Side-chain swaps in a minibinder against a DUF3764 protein

The target was the DUF3764 domain-containing protein from a Gammaproteobacteria bacterium.

Target sequence: MTKVIVRVEVEDVEHWKRGFVTHAELFLKQAVTLVYWGVGEENKLAACFETTDIDAFMEVMASPDTAEAMADDGIIEESVEVYVADTIFDPNS

Starting binder: SEEEEEEREEIMEEAIEIAEEAAEEGELEKLKKMLAALVEYYDPEEAEKIYSMDITPDEAVNLLRIFMNIFSKEELKKLLEKFKKIAQ

The predicted pose of the binder on its target:
Amino acid sequence: MTKVIVRVEVEDVEHWKRGFVTHAELFLKQAVTLVYWGVGEENKLAACFETTDIDAFMEVMASPDTAEAMADDGIIEESVEVYVADTIFDPNS
Amino acid sequence: SEEEEEEREEIMEEAIEIAEEAAEEGELEKLKKMLAALVEYYDPEEAEKIYSMDITPDEAVNLLRIFMNIFSKEELKKLLEKFKKIAQ
């Protein structure tokens, strides 16, 4: 299982939430099993995705369907940062 | 606060347990109603598309887990009551 950190800036957080629940098929194609979201200052969001298929995750992330979904959600394209975490340190484990 | 997040997680897990029981029984129509109730909160037209999705019971539970993570404690309380009614 691989963790992927995604940071984005959005035009409006409530609008983004409305789009988030409309992407079921993308999440299934990405083999996503869990998402945690955090909202920071100035409409900045960070997520930790868990996926069982990192190759599928990255392929779908780069797809035109995902680009369209991000635009529909009000994600600012140039703000998108994606970090694949090969090793996770959990100080509580 | 840590206490509020713990309460939120407890509510979320209770809702997921209801969905998991429905999945064990193969009750896909109930699971789609639960998914639609969640999606309908934000997008009623998209909620209608849930009923035509080609998904398994396990996939439906997985999607419920994913989507619930953006809901507040208060929103999850409302969803939990809907899940209980659907499960009856």

All structures and binding outcomes here were computed predictions, with no experiment behind them.

The first mutant carried Phe67Met in binder helix 4, where the ring had rested against target Phe20, Val21, Ala24 and Phe27. For binding, the swap was predicted to be harmful, so the starting design remained the template. Methionine kept Val21 and Ala24 but lost both phenylalanines, suggesting that a flexible chain filled this aromatic patch less well.

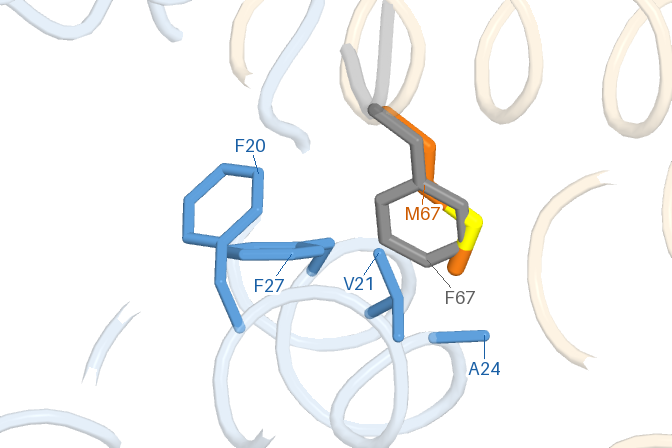
Phe67Met with target Phe20, Val21, Ala24 and Phe27, showing the old side chain in gray, the new in orange and target residues in blue. The close-ups each come from a single predicted structure, whose polar contacts are dashed; some don't hold up in repeat predictions, and the text doesn't count them.

Tyr42Glu replaced a helix 2 residue that touched target Lys17, Arg18 and Val21. Compared with the template, the mutant showed about the same predicted affinity and was not kept. Glutamate made no lasting contact, but binder Phe71 reached target Val21 and binder Glu75 formed a salt bridge with target Lys17, perhaps compensating.

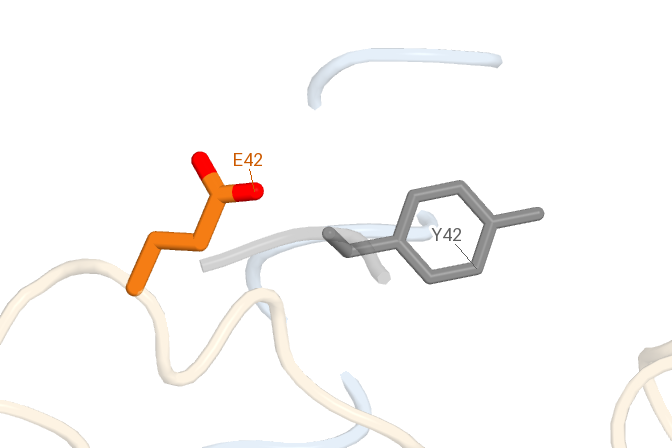
Tyr42Glu, with the old binder overlaid on the new pose and no target residue near enough to draw.

Asp43Glu lengthened a binder loop residue that lay against target Thr22. Its modelled binding was judged better than the template's, and this mutant became the new template. Glutamate kept Thr22 and also met target Arg18, forming a salt bridge. The extra methylene probably brought the negative charge within reach of the arginine.

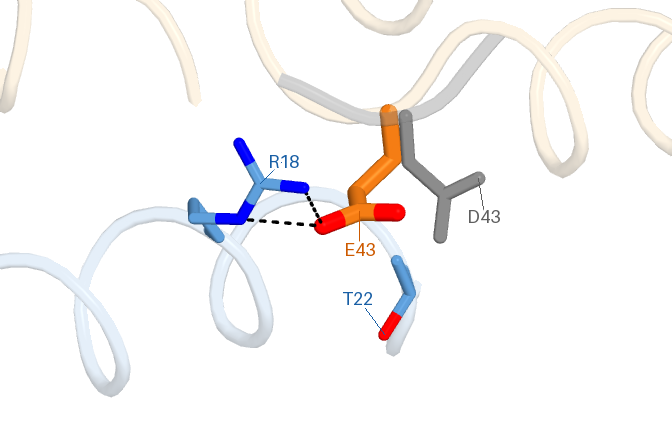
Asp43Glu with target Arg18 and Thr22.

Asn62Pro altered helix 4, where asparagine hydrogen-bonded to the backbone of target Val32 and touched target Thr33. The predicted hold on the target was looser. The binder shifted, proline met target Ile88, and binder Asn69 lost its backbone hydrogen bond to target Trp37. Proline cannot donate a hydrogen bond, which likely removed an anchor, and it may also have strained the helix.

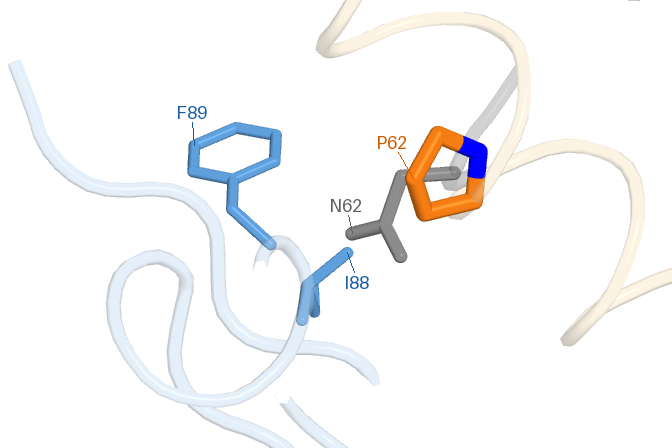
Asn62Pro with target Ile88 and Phe89, the old binder overlaid on the new pose.

Phe67Lys put a charge where the binder's ring had met target Phe20, Val21, Ala24 and Phe27. The swap was predicted to be very harmful to binding. Lysine retained only Val21, hydrogen-bonding to its backbone, and binder Ile70 came away from target Trp37. The new bond probably could not repay the lost aromatic packing or the cost of a charge in nonpolar surroundings.

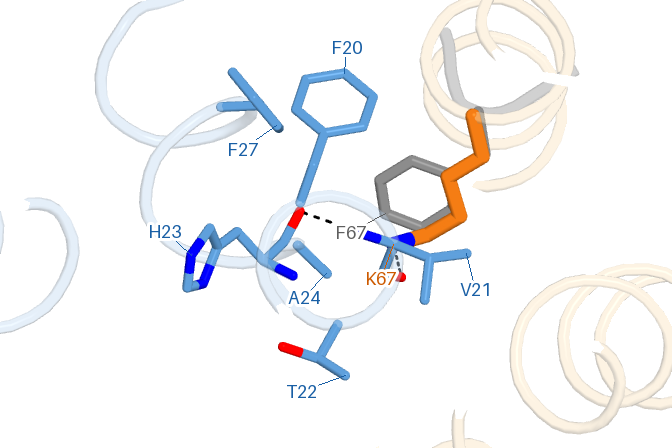
Phe67Lys with target residues including Phe20, Val21, Ala24 and Phe27.

Ile66Thr changed a helix 4 residue nestled among target Phe20, Phe27, Val32 and Val35. Relative to the template, the mutant showed a loss of predicted affinity. Threonine kept all but Val32, and binder Asn62 lost its hydrogen bond to that same residue. A smaller, more polar side chain seemed a poorer fit for this hydrophobic cluster.

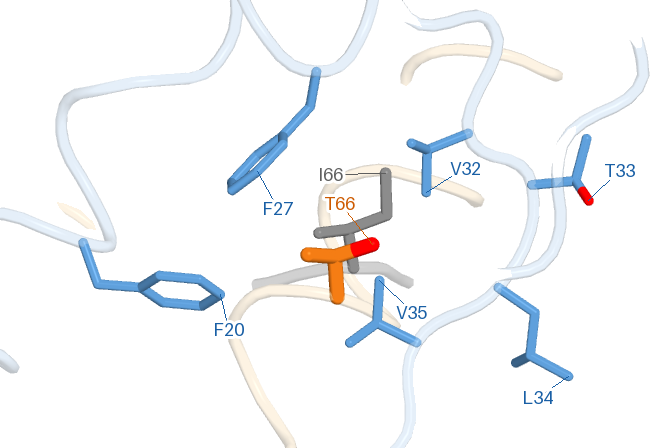
Ile66Thr with target residues including Phe20, Phe27, Val32 and Val35.

Leu63Phe enlarged a helix 4 side chain that touched target Ala24 and Leu28. Set against the template, its computed binding was judged worse. The ring added target Phe27, but binder Asn62 and Ile66 both lost their contacts with target Val32. The added bulk may have nudged these neighbours out of place.

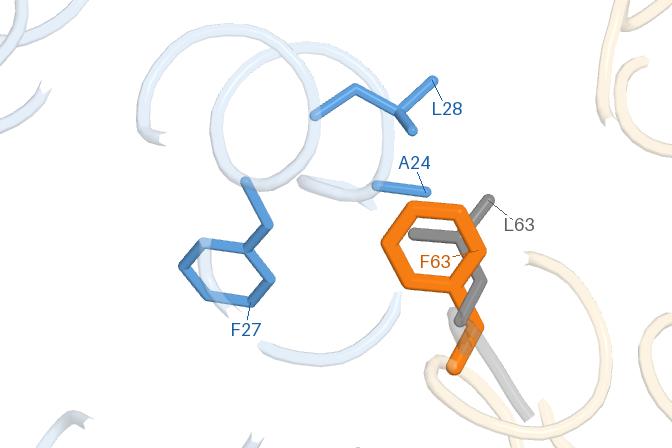
Leu63Phe with target Ala24, Phe27 and Leu28.

Glu59Trp replaced a helix 4 glutamate that leaned on target Leu28. The modelled effect was a looser hold. Tryptophan reached only that same leucine, while binder Leu63 lost touch with it, so the large ring apparently displaced an existing contact without finding a new partner.

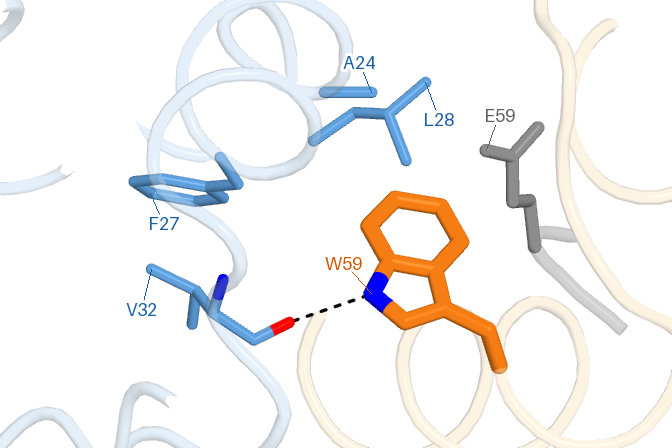
Glu59Trp with target Ala24, Phe27, Leu28 and Val32.

Tyr42Phe removed the hydroxyl from a binder residue that, in this template, touched target Arg18 and Val21 and had a backbone hydrogen bond to Arg18. For predicted binding the swap was inconsequential, and it was not adopted. Phenylalanine lost the bond, stayed against both residues and added target Lys17, suggesting that the hydroxyl contributed little overall.

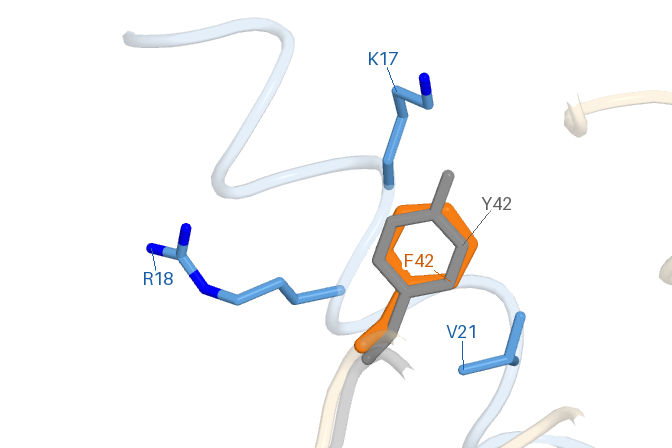
Tyr42Phe with target Lys17, Arg18 and Val21.

Tyr42Lys exchanged the same tyrosine, beside target Arg18 and Val21, for a flexible, positively charged chain. Compared with the template, the mutant showed a large gain in predicted affinity and took its place, with Glu43 retained. Lysine touched both residues, without the backbone bond. Binder Ile70 and Phe71 gained target Val21 as binder Leu38 lost it, and Glu43 kept its salt bridge but no longer lay against Arg18. Repacking around Val21 may have helped, but Phe71 had also reached it with Tyr42Glu, so the contacts did not fully explain the gain.

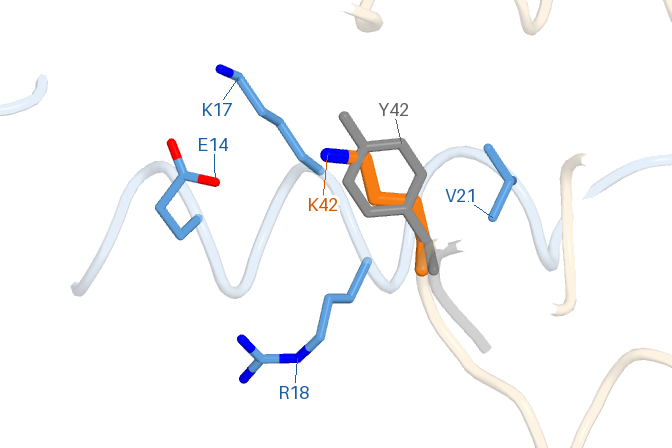
Tyr42Lys with target Glu14, Lys17, Arg18 and Val21.

Ile70Val shortened a helix 4 residue in contact with target Trp16, Lys17, Phe20, Val21 and Trp37. Its modelled binding was judged about equivalent, and the template kept isoleucine. Valine gave up only Val21, so a smaller branched hydrophobe appeared sufficient here.

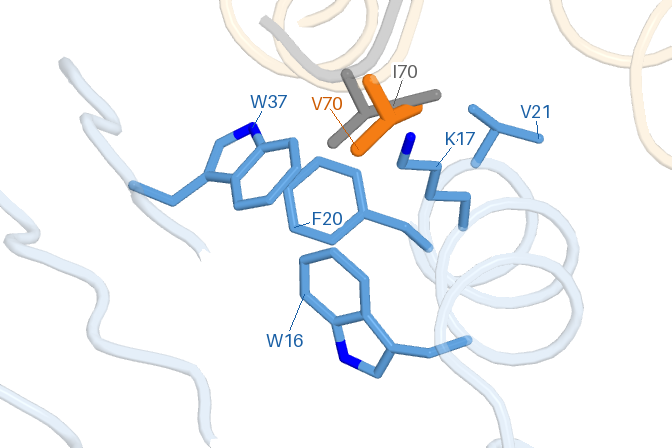
Ile70Val with target Trp16, Lys17, Phe20, Val21 and Trp37.

Glu43Leu took the charge off the binder loop residue that paired with target Arg18 and touched target Thr22. The predicted hold became much looser. Leucine kept Thr22 but could not form the salt bridge. Together with the earlier aspartate, this suggested that the position needed both negative charge and reach.

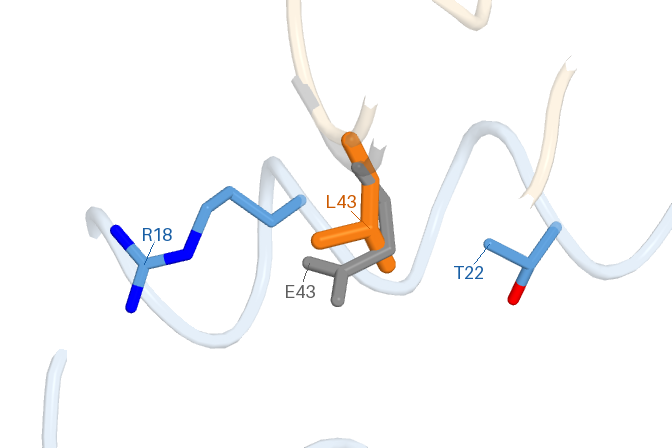
Glu43Leu with target Arg18 and Thr22.

Glu6Arg reversed a charge in binder helix 1, at a site with no persistent target contact. The swap was computed to be harmful to binding. Arginine did not engage the target either, and the contacts offered no explanation.

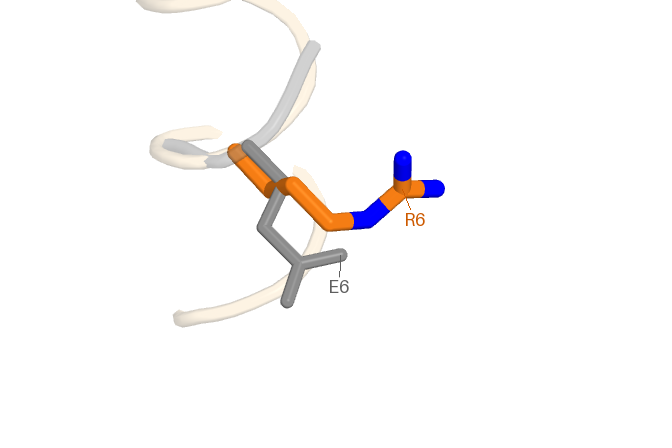
Glu6Arg, with no target residue near enough to draw.

Asp54Lys reversed a charge in a binder loop, again without a stable partner on the target. In comparison to the template, the mutant showed essentially no change in predicted affinity and was set aside. Lysine also found no partner, consistent with a position outside the interface.

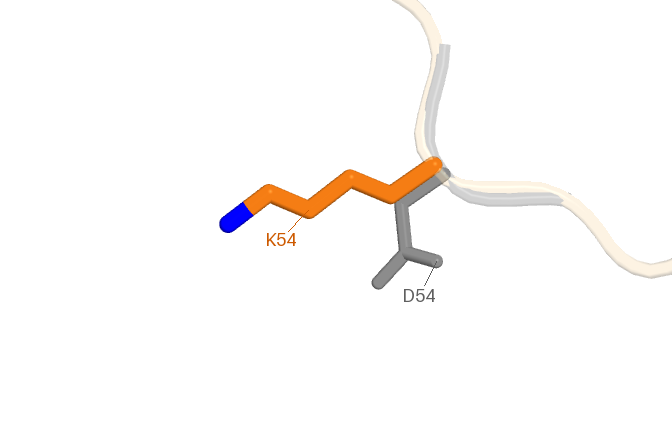
Asp54Lys, with no target residue within drawing range.

Phe67Tyr added a hydroxyl to the binder ring seated among target Phe20, Val21, Ala24 and Phe27. Its predicted binding was judged far worse than the template's. Tyrosine hydrogen-bonded to the backbones of Val21 and Ala24 and kept the nonpolar contacts except that with Ala24. Burying a polar group in a snug site may have cost more than those bonds returned.

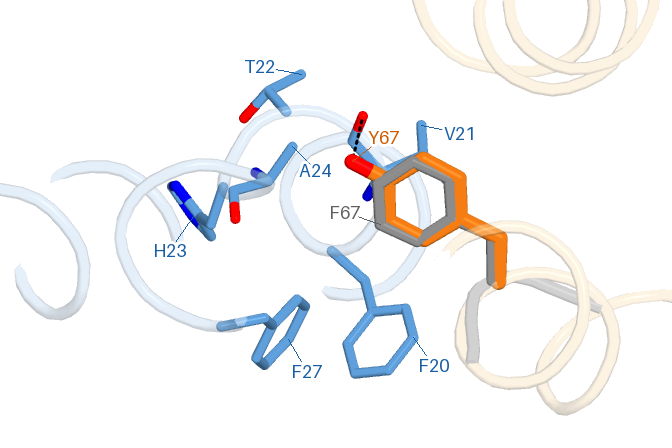
Phe67Tyr with target residues including Phe20, Val21, Ala24 and Phe27.

Met53Phe placed a ring in a binder loop where methionine touched target Ala24. The computed hold on the target loosened. Phenylalanine kept Ala24 and added target Glu25, while at target Val21 binder Leu38 returned and binder Phe71 withdrew. The stiffer side chain may have disturbed the packing that had appeared with Lys42.

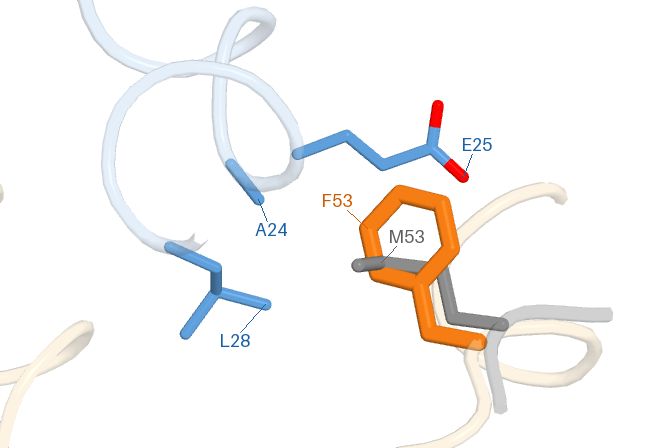
Met53Phe with target Ala24, Glu25 and Leu28.

Phe71Val shrank a binder loop residue that rested on target Val21. For binding, the swap was predicted to be severely harmful. Valine made no lasting contact, binder Glu43 lost target Arg18 and Thr22, and binder Asn69 lost its bond to target Trp37. The ring probably braced more of the interface than it touched directly.

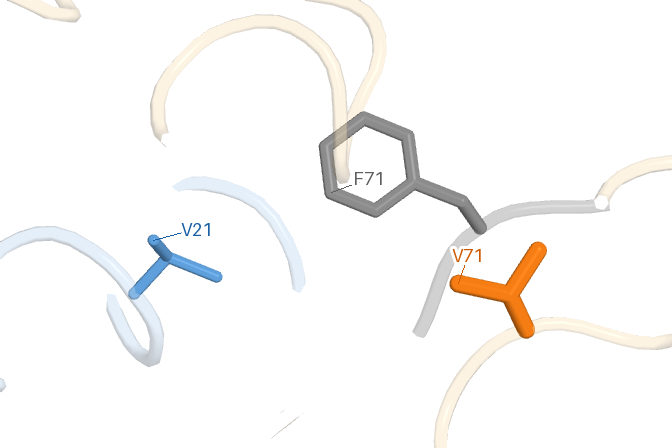
Phe71Val with target Val21.

Asn62Ser shortened the helix 4 side chain that hydrogen-bonded to the backbone of target Val32. Against the template, the mutant showed a large loss of predicted affinity. Serine found no stable partner and the binder shifted, parting its Glu43 from target Arg18 and its Glu43 and Glu46 from target Thr22. As with proline, losing the asparagine's bond seemed to unseat the binder.

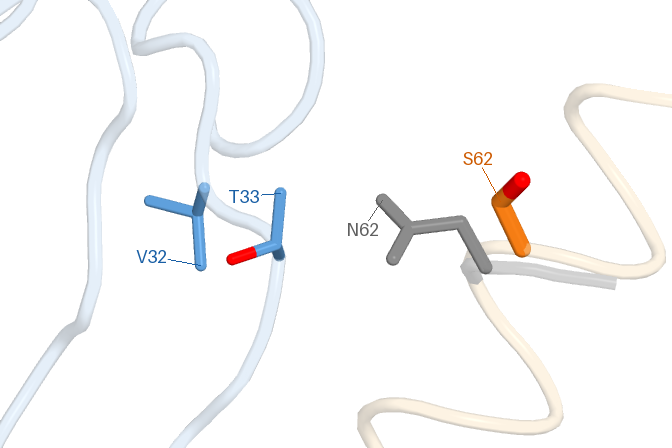
Asn62Ser with target Val32 and Thr33.

Asn69Leu replaced a helix 4 residue that made backbone hydrogen bonds with Val35 and Trp37 on a target strand. The mutant's modelled binding was judged worse. Leucine lay against both residues but lost the bonds, while binder Glu43 regained close contact with target Arg18. The strand's backbone likely needed a polar partner more than extra hydrophobic surface.

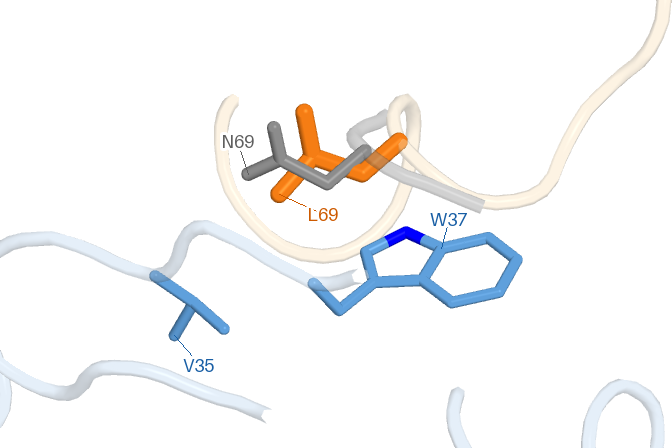
Asn69Leu with target Val35 and Trp37.

The best design carried only Asp43Glu and Tyr42Lys. It was predicted to bind far better than the starting binder, and its interface was modelled with confidence.

Final sequence: SEEEEEEREEIMEEAIEIAEEAAEEGELEKLKKMLAALVEYKEPEEAEKIYSMDITPDEAVNLLRIFMNIFSKEELKKLLEKFKKIAQ

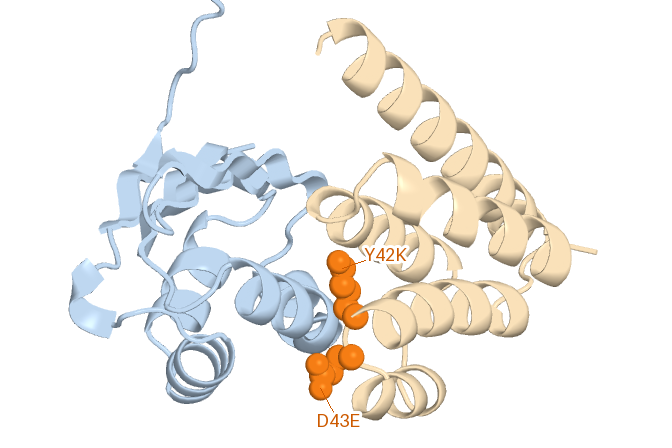
The final complex, with the target in pale blue, the binder in pale orange and the Tyr42Lys and Asp43Glu side chains as orange spheres.

Overall, the predictions favored a closely fitted hydrophobic face on binder helix 4, with Leu63, Ile66, Phe67 and Ile70 covering the target patch around Phe20, Val21, Ala24 and Phe27. Position 67 preferred phenylalanine to the flexible, charged and hydroxyl-bearing alternatives tried, whereas position 70 tolerated valine. Beside this face, binder Asn62 and Asn69 supplied amides for the target's backbone, and the large ring of binder Phe71 covered target Val21. Position 43 did best with glutamate, an acid long enough to pair with target Arg18, and position 42 with lysine, for less certain reasons.

The predictions argued against polar side chains at binder positions 66 and 67, bulky rings at 53, 59 and 63, a small residue at 71, replacing either asparagine and, without a clear cause, arginine at 6. New contacts often came at the expense of existing ones, so the favored design was one that kept the hydrophobic fit, the backbone hydrogen bonds and the salt bridge together.